The binder covers one face of the β-sheet of ribosomal silencing factor RsfS from Chloroflexota, together with a neighbouring loop and a helix near the C-terminus. This surface has a hydrophobic centre and a rim of charged and aromatic side chains.

The target sequence, which may be one domain of the protein: MEVSTLEPVELARIIVDLASDKKGEDIVLMDMRPVSPMADFFVIVSGTSGRQLKAIIDHIGQEVKETHHIRPWRVEGEPNNGWVLIDFGDVVVHVFLPEKRAYYDLEGLWREAPVMVRMQ

The starting design, an 86-residue helical minibinder: MSLAEEFVKRLKEAKSEVSEEYAKWLKSQRKPLKKLMKAGDLDKILMYAYIADIFFGRIQRRTGKDFSDILELIEKLKEEIKRRRR

Computed backbone of the complex, before any changes:
Amino acid sequence: MEVSTLEPVELARIIVDLASDKKGEDIVLMDMRPVSPMADFFVIVSGTSGRQLKAIIDHIGQEVKETHHIRPWRVEGEPNNGWVLIDFGDVVVHVFLPEKRAYYDLEGLWREAPVMVRMQ
Amino acid sequence: MSLAEEFVKRLKEAKSEVSEEYAKWLKSQRKPLKKLMKAGDLDKILMYAYIADIFFGRIQRRTGKDFSDILELIEKLKEEIKRRRR
Repeated sequence: MEVSTLEPVELARIIVDLASDKKGEDIVLMDMRPVSPMADFFVIVSGTSGRQLKAIIDHIGQEVKETHHIRPWRVEGEPNNGWVLIDFGDVVVHVFLPEKRAYYDLEGLWREAPVMVRMQ
Repeated sequence: MSLAEEFVKRLKEAKSEVSEEYAKWLKSQRKPLKKLMKAGDLDKILMYAYIADIFFGRIQRRTGKDFSDILELIEKLKEEIKRRRR
């Protein structure tokens, strides 16, 4: 049984940087704590193609696992369908094609959530 | 009863099985979900299934309370919706 020593906000900021490393666009870190008990943080990022979504997802998964020894509880969706969700427990990552991001509008669903990072 | 209707019914029942914080959140989802069910928007119903999966998974991990029945229903719902979208 391996216990993470990384605080959720620190993990969320690391994931923002990893998404940026793979040229993720419109990266948003939302503080979910005051608006929903389902997670502490959402990281939302856009990519331009299914291939780029996969690159972002793989980079996040690999680096978080190797550097911090954290594995997700689940990964849902497919890059070619334009939405992938990575559930790290306290931090949930959403990787979208822009059309799907606008359609699902998770940011609007929780528009009361404070935005801690907004990176173009 | 469809899997989507079973899912909605089970969410209503879950409000009495969780603490006030979680029950408040579940209550707040009733109106949006009812609207999506009437519209038949399978894609957004799938989105809610993913959200519910995270929610109950997290509650189970943090409290130890068994929500395996809900989690299994959510899995069936996800697979049913994915099949219909093809």

All structures and binding outcomes here are predicted, and none is measured. The binder's third helix lies across the site, with helices 2 and 4 reaching the edges. Each trial is compared with the parent sequence, meaning the best design up to that point.

## Trial 1: I51A

Binder Ile51, in helix 3, rests against target Met38 and Trp110. With alanine in its place, computed binding goes up, and I51A enters the parent sequence. Ala51 only grazes Met38. Elsewhere, binder Tyr50 reaches target Leu85 and binder Lys82 pairs with target Glu76, while binder Glu21 leaves target Pro37. Removing a β-branched side chain may let the helix settle better.

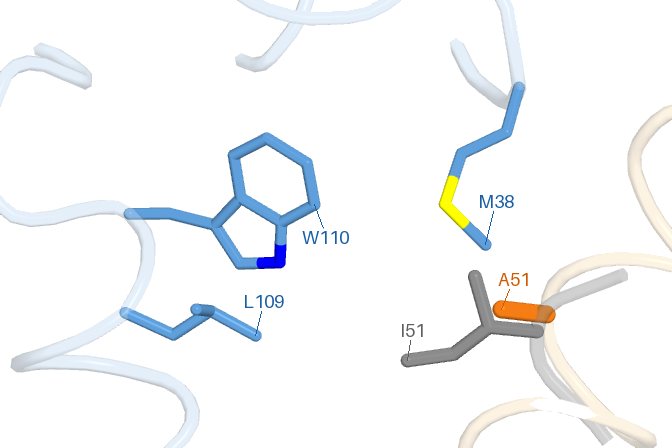
I51A beside target Met38, Leu109 and Trp110, with the old side chain gray, the new one orange and target residues blue. Throughout, dashed lines are the polar contacts of just the one model drawn; only those that persist from model to model count as bonds in the text.

## Trial 2: W25F, D53Q, R58K

Binder Trp25 hydrogen-bonds to target Ser36, and binder Asp53 pairs with target Arg74. Binder Arg58 lies along the target's Pro37–Ala39 loop and bridges to Asp40 and Asp90. Predicted binding is weaker. The Ser36 bond and the salt bridges to Arg74 and Asp40 disappear, although Lys58 keeps Asp90. These polar losses probably matter, but no edit can be singled out.

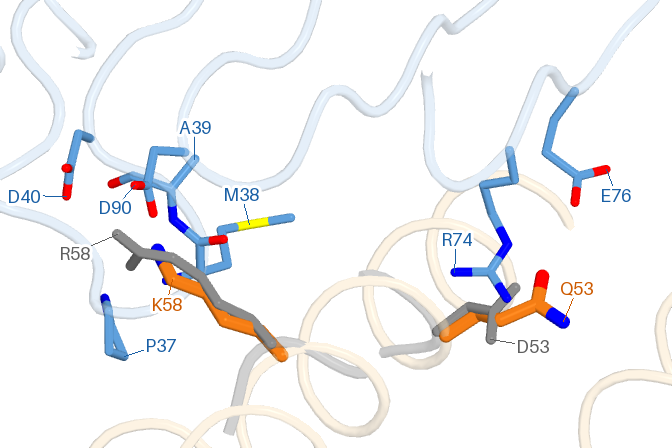
R58K and D53Q near target Met38, Asp40, Arg74 and Asp90.

## Trial 3: K44V, Y50V, A51Y

Binder Lys44 lies against target Tyr103 and Tyr104, Tyr50 covers target Glu76, Trp83 and Leu85, and Ala51 sits by target Met38. The variant underperforms badly in silico. Val44 keeps both tyrosine contacts, Val50 loses Trp83, and Tyr51 extends to hydrogen-bond with target His94. Uncovering Trp83 or burying a hydroxyl could each be costly.

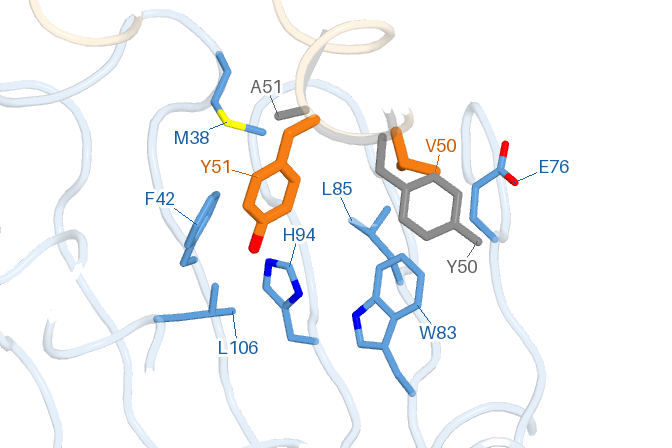
Y50V and A51Y among target Met38, Trp83, Leu85 and His94.

## Trial 4: Y50L, I54E, F55M

Besides Tyr50, these edits replace binder Ile54, which contacts target Met38, Leu85, Asp87 and Val92, and binder Phe55, which meets target Pro37 and Met38. Computed binding goes down sharply, and the binder cannot be placed reliably. Glu54 is a plausible cause, since it would put a negative charge among hydrophobic residues and beside Asp87.

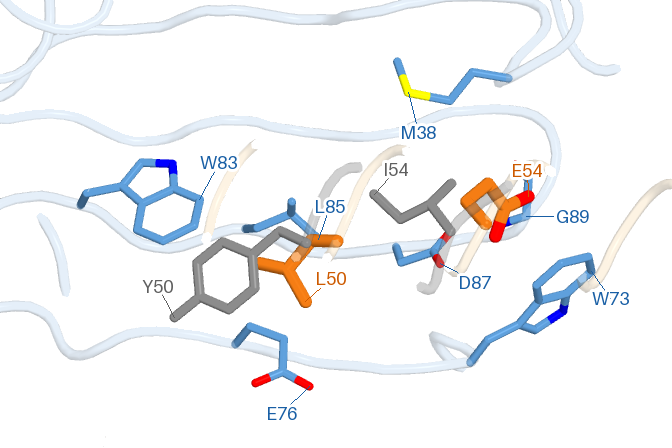
I54E and Y50L with target Met38, Trp83, Leu85 and Asp87.

## Trial 5: Y22F

Binder Tyr22, in helix 2, leans on target Pro37, and the edit removes only its hydroxyl. The predicted effect is strongly negative. Phe22 still meets Pro37, and binder Trp25 adds a contact with target Met38, so the contacts do not explain the drop.

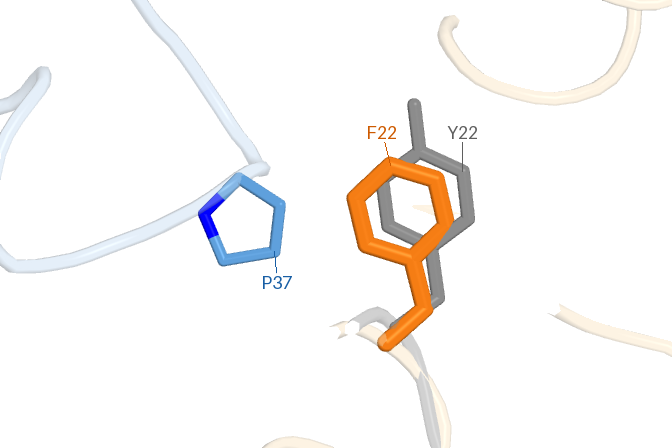
Y22F next to target Pro37.

## Trial 6: D41W, Y50L, I54V

Binder Asp41, in the loop before helix 3, hydrogen-bonds to target Tyr103, while the binder's Tyr50 and Ile54 cover the sheet. The combination is predicted to be very damaging. No dependable complex emerges. Smaller side chains over the sheet and loss of the loop's carboxylate may both contribute.

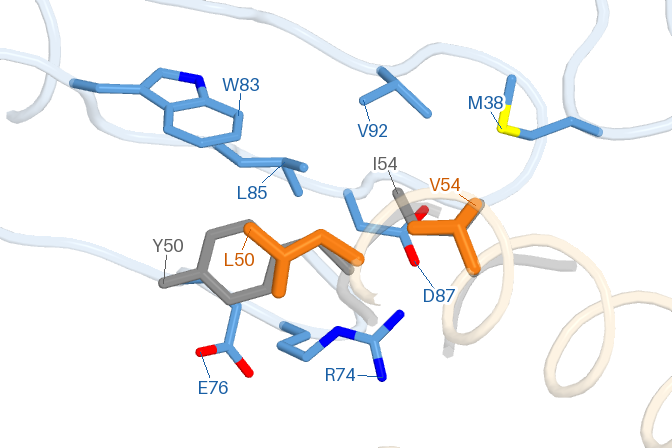
I54V and Y50L over target Trp83, Leu85, Asp87 and Val92.

## Trial 7: R61E

Binder Arg61 lies against target Trp73, close to the like charge of target Arg74. Reversing its charge makes predicted binding much weaker and leaves the binder's placement uncertain. Glutamate might seem a better neighbour for Arg74, but arginine's contact with the indole ring, possibly a cation–π interaction, appears to matter more.

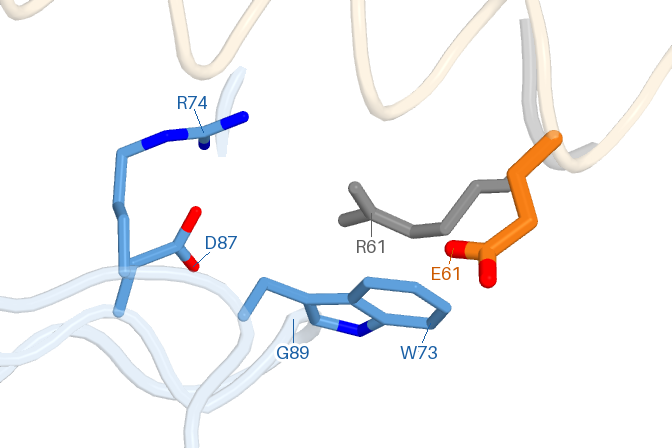
R61E, laid onto the parent sequence's pose, near target Trp73 and Arg74.

## Trial 8: A52G

Binder Ala52, in helix 3, has no consistent contact with the target. Glycine is predicted to be tolerated, with binding about level, and the parent sequence stays as it is. Gly52 also lacks a partner. The backbone of binder Asp53 gains a hydrogen bond to target Arg74 while binder Lys82 loses target Glu76, changes that may offset each other.

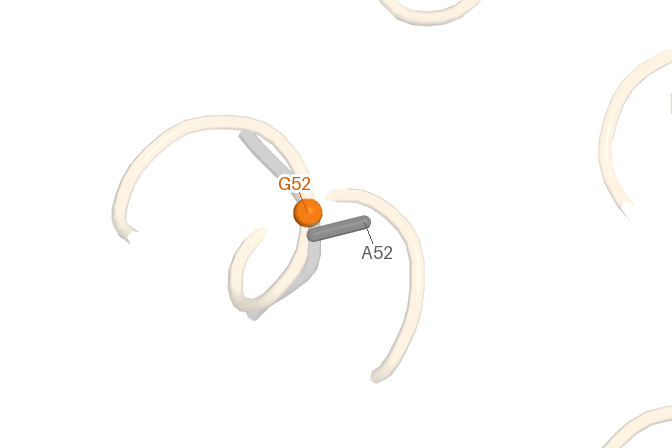
A52G, with no target residue near enough to draw.

## Trial 9: Y50K, I54F, K82R

The binder's Tyr50 and Ile54 both touch target Leu85, and its Lys82, in helix 4, pairs with target Glu76. Computed binding falls steeply. The model settles on no clear arrangement. A charge at position 50 and a rigid ring at 54 may both fit the sheet poorly, though their effects are not separated from K82R.

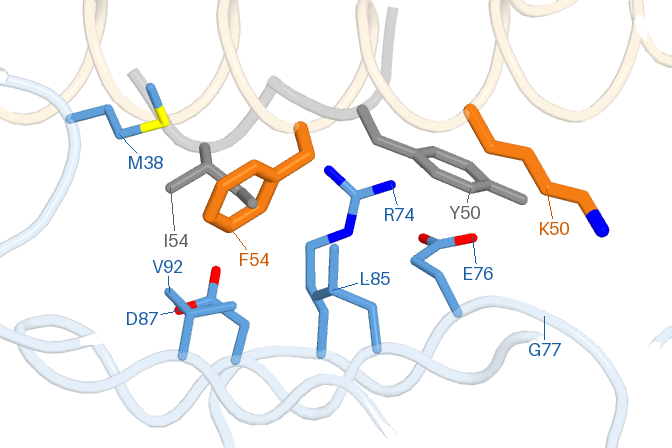
I54F and Y50K facing target Met38, Glu76, Leu85 and Val92.

## Trial 10: D43E, M47F, R61P

Binder Asp43 touches target Tyr104, Met47 fits among target Trp83, Tyr104 and Leu106, and Arg61 rests on target Trp73. The predicted effect is heavily negative, with no trustworthy pose to inspect. Proline would remove the arginine contact and probably distort helix 3, and phenylalanine may not fit where flexible methionine does.

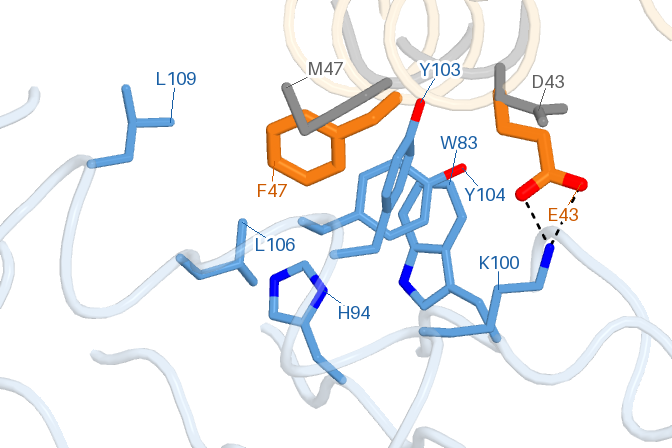
M47F and D43E near target Trp83, Tyr103, Tyr104 and Leu106.

## Trial 11: R61M

Methionine replaces binder Arg61, placing a long, uncharged side chain by target Trp73 and Arg74. This underperforms by a wide margin in silico, and the docking is again uncertain. Taken with R61E, the result suggests that the guanidinium group itself is valuable and that relieving repulsion from Arg74 does not repay its loss.

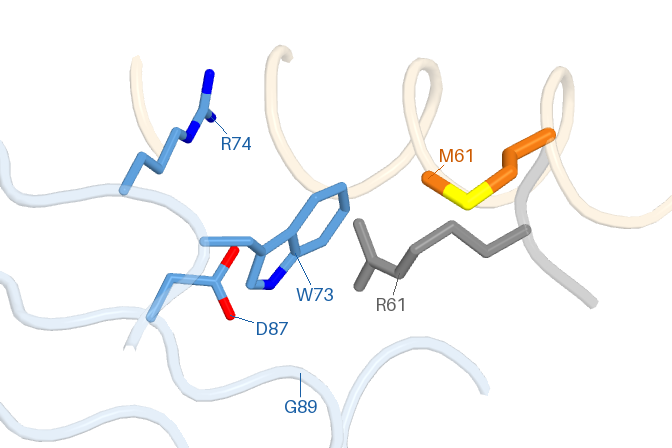
R61M beside target Trp73, Arg74 and Asp87.

## Trial 12: K78R

Binder Lys78, in helix 4, touches target Glu76 and forms a salt bridge with it. Predicted binding is far weaker with arginine. There is no reliable complex to show why, but positive charge alone seems insufficient here.

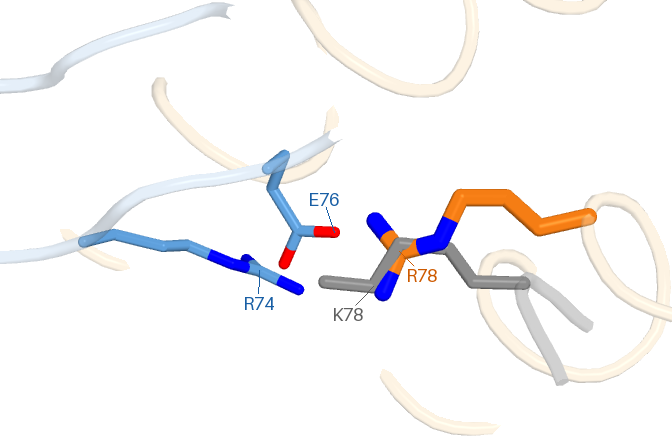
K78R with target Arg74 and Glu76.

## Trial 13: D41L, D53F, R58V

Three charged binder residues become hydrophobic: Asp41, which bonds to target Tyr103; Asp53, which pairs with target Arg74; and Arg58, which bridges to target Asp40 and Asp90. Computed binding goes down greatly, and no convincing pose remains. None of the new side chains can make those polar interactions, which is the likely reason.

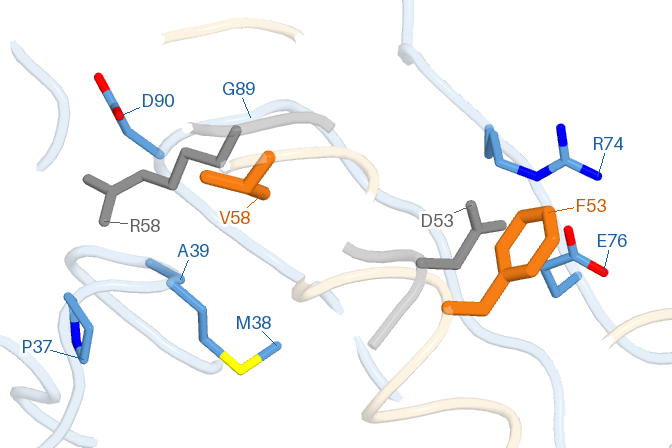
R58V and D53F near target Met38, Arg74, Glu76 and Asp90.

## Trial 14: D41V, D43V, K82Y

The binder's Asp41 and Asp43 meet target Tyr103 and Tyr104 respectively, and its Lys82 pairs with target Glu76. These edits are predicted to be severely damaging. The complex is too uncertain to read, but losing polar partners at two edges of the site may be responsible.

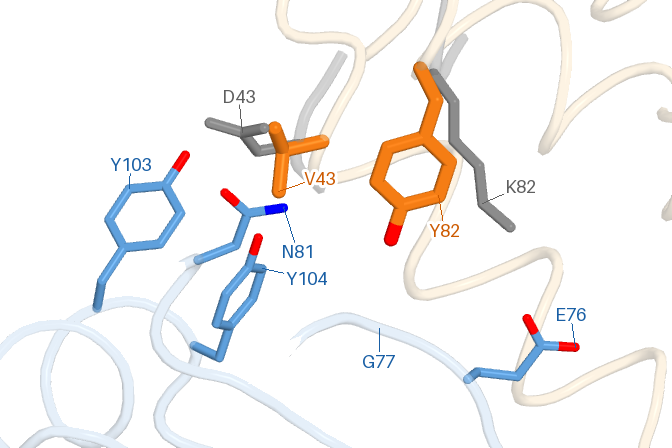
D43V and K82Y, laid onto the parent sequence's pose, with target Glu76, Tyr103 and Tyr104.

## Trial 15: F55G

The ring of binder Phe55 covers target Pro37 and Met38. Without it, predicted binding is much weaker. Gly55 hardly reaches Met38 and misses Pro37. Lost hydrophobic packing is the likely cost, especially as glycine is tolerated at position 52 of the same helix.

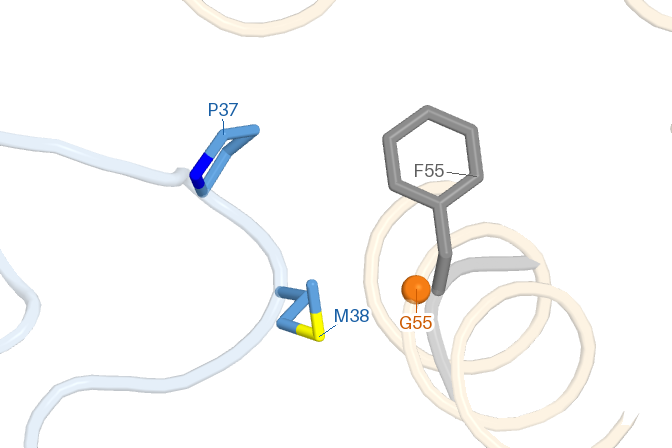
F55G against target Pro37 and Met38.

## Trial 16: D41E, D43L, K44A

Binder Asp41, Asp43 and Lys44 together engage target Tyr103 and Tyr104. Replacing all three has a large negative predicted effect, and the binder finds no well-defined position. This cluster may anchor the start of helix 3, although the share of each residue is unknown.

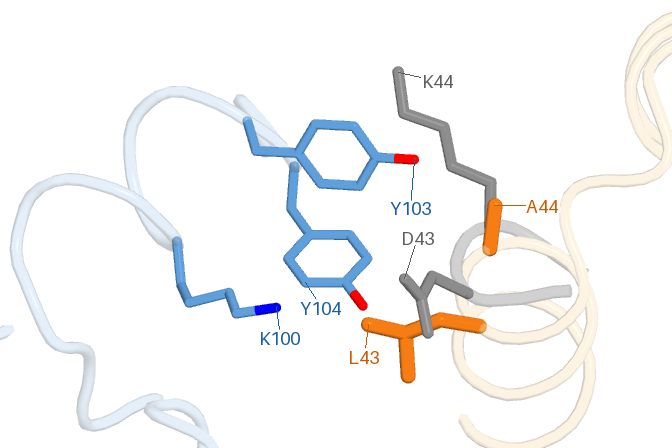
D43L and K44A, laid onto the parent sequence's pose, by target Lys100, Tyr103 and Tyr104.

## Trial 17: F7Y, A51F, R58K

Binder Phe7, in helix 1, has no steady target contact, and Ala51 only brushes target Met38. Binder Arg58 follows the target's Pro37–Ala39 loop and pairs with Asp40 and Asp90. The variant outperforms the parent sequence in silico, and all three edits are carried forward.

Phe51 lies against target Met38 and Trp110, Lys58 keeps both salt bridges but gives up the other loop contacts, and Tyr7 stays off the interface. Binder Trp25 also gains Met38. Phenylalanine may fill the space at 51 without isoleucine's branching or tyrosine's hydroxyl, but no variant isolates its contribution.

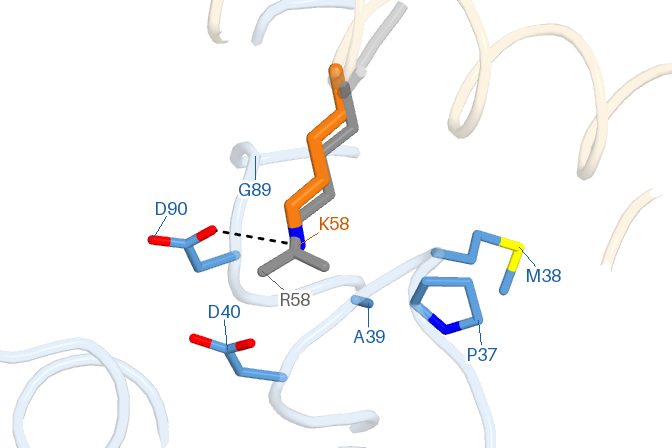
R58K with target Pro37, Met38, Asp40 and Asp90.

## Trial 18: K78Y

In the new parent sequence, binder Lys78 still forms a salt bridge with target Glu76. Tyrosine sends computed binding far down. It only skims target Arg74 and Glu76, and the bridge is gone. Together with K78R, this suggests that both the charge and the shape of lysine matter.

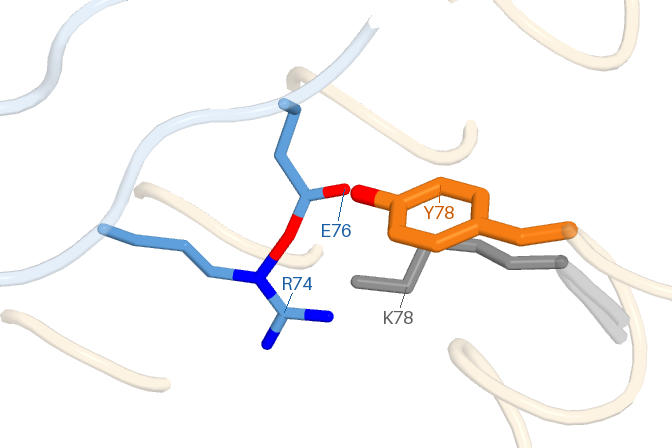
K78Y near target Arg74 and Glu76.

## Trial 19: W25F, D43G, I54L

Binder Trp25 bonds to target Ser36 and touches Pro37 and Met38. Binder Asp43 meets target Tyr103 and Tyr104, and binder Ile54 contacts target Met38, Leu85, Asp87 and Val92. Predicted binding is essentially unchanged, and the edits are not kept. Leu54 preserves the isoleucine's contacts, Phe25 retains only Pro37, and Gly43 scarcely reaches the tyrosines. Added packing may compensate, as binder Met47 and Phe51 reach target Leu106 and Phe51 also meets target Leu109.

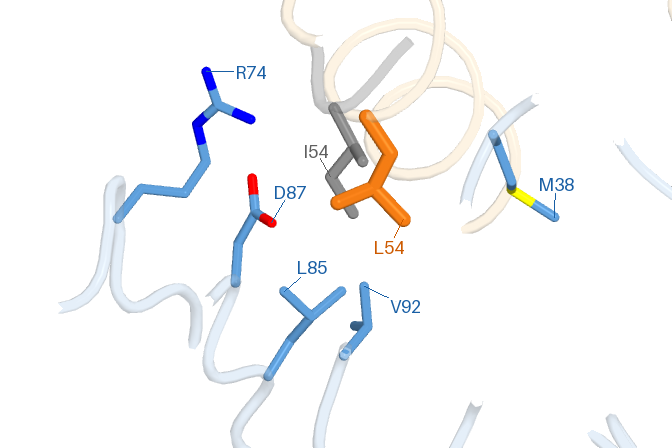
I54L among target Met38, Leu85, Asp87 and Val92.

## The resulting design

The best design overall comes from trial 17. It differs from the start by F7Y, I51F and R58K, has a confidently modelled interface, and far outperforms the starting design in silico.

Its sequence: MSLAEEYVKRLKEAKSEVSEEYAKWLKSQRKPLKKLMKAGDLDKILMYAYFADIFFGKIQRRTGKDFSDILELIEKLKEEIKRRRR

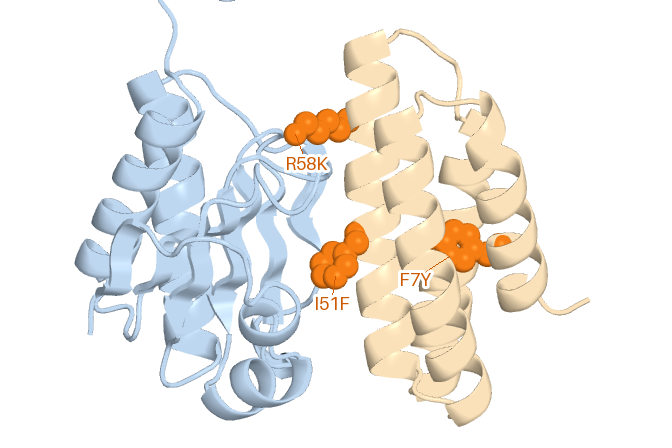
The whole final complex, with the target pale blue, the binder pale orange and side chains that differ from the start as orange spheres.

The predictions favor a hydrophobic face on helix 3, made of binder Met47, Tyr50, Phe51, Ile54 and Phe55, over target Pro37, Met38, Trp83, Leu85, Val92 and Trp110. Position 51 does well with alanine and, alongside other edits, with phenylalanine. Position 54 appears to suit isoleucine or leucine, and 55 needs enough bulk to cover the loop. Every variant lacking Tyr50 fares much worse, though each carries other edits too.

Around that centre, the predictions favor binder Arg61 on target Trp73, Lys78 at target Glu76 and Tyr22 on target Pro37, each supported by single edits. Combined edits give less direct support for a positive residue at 58 facing target Asp40 and Asp90, for binder Asp53 opposite target Arg74, and for binder Asp41 at target Tyr103. Binder positions 25, 43 and 52 allow some latitude.

The predictions disfavor charges in the hydrophobic centre and hydrophobic replacements for the polar partners at the rim. They also argue against assuming that a similar side chain is safe, since Y22F and K78R each weaken computed binding sharply.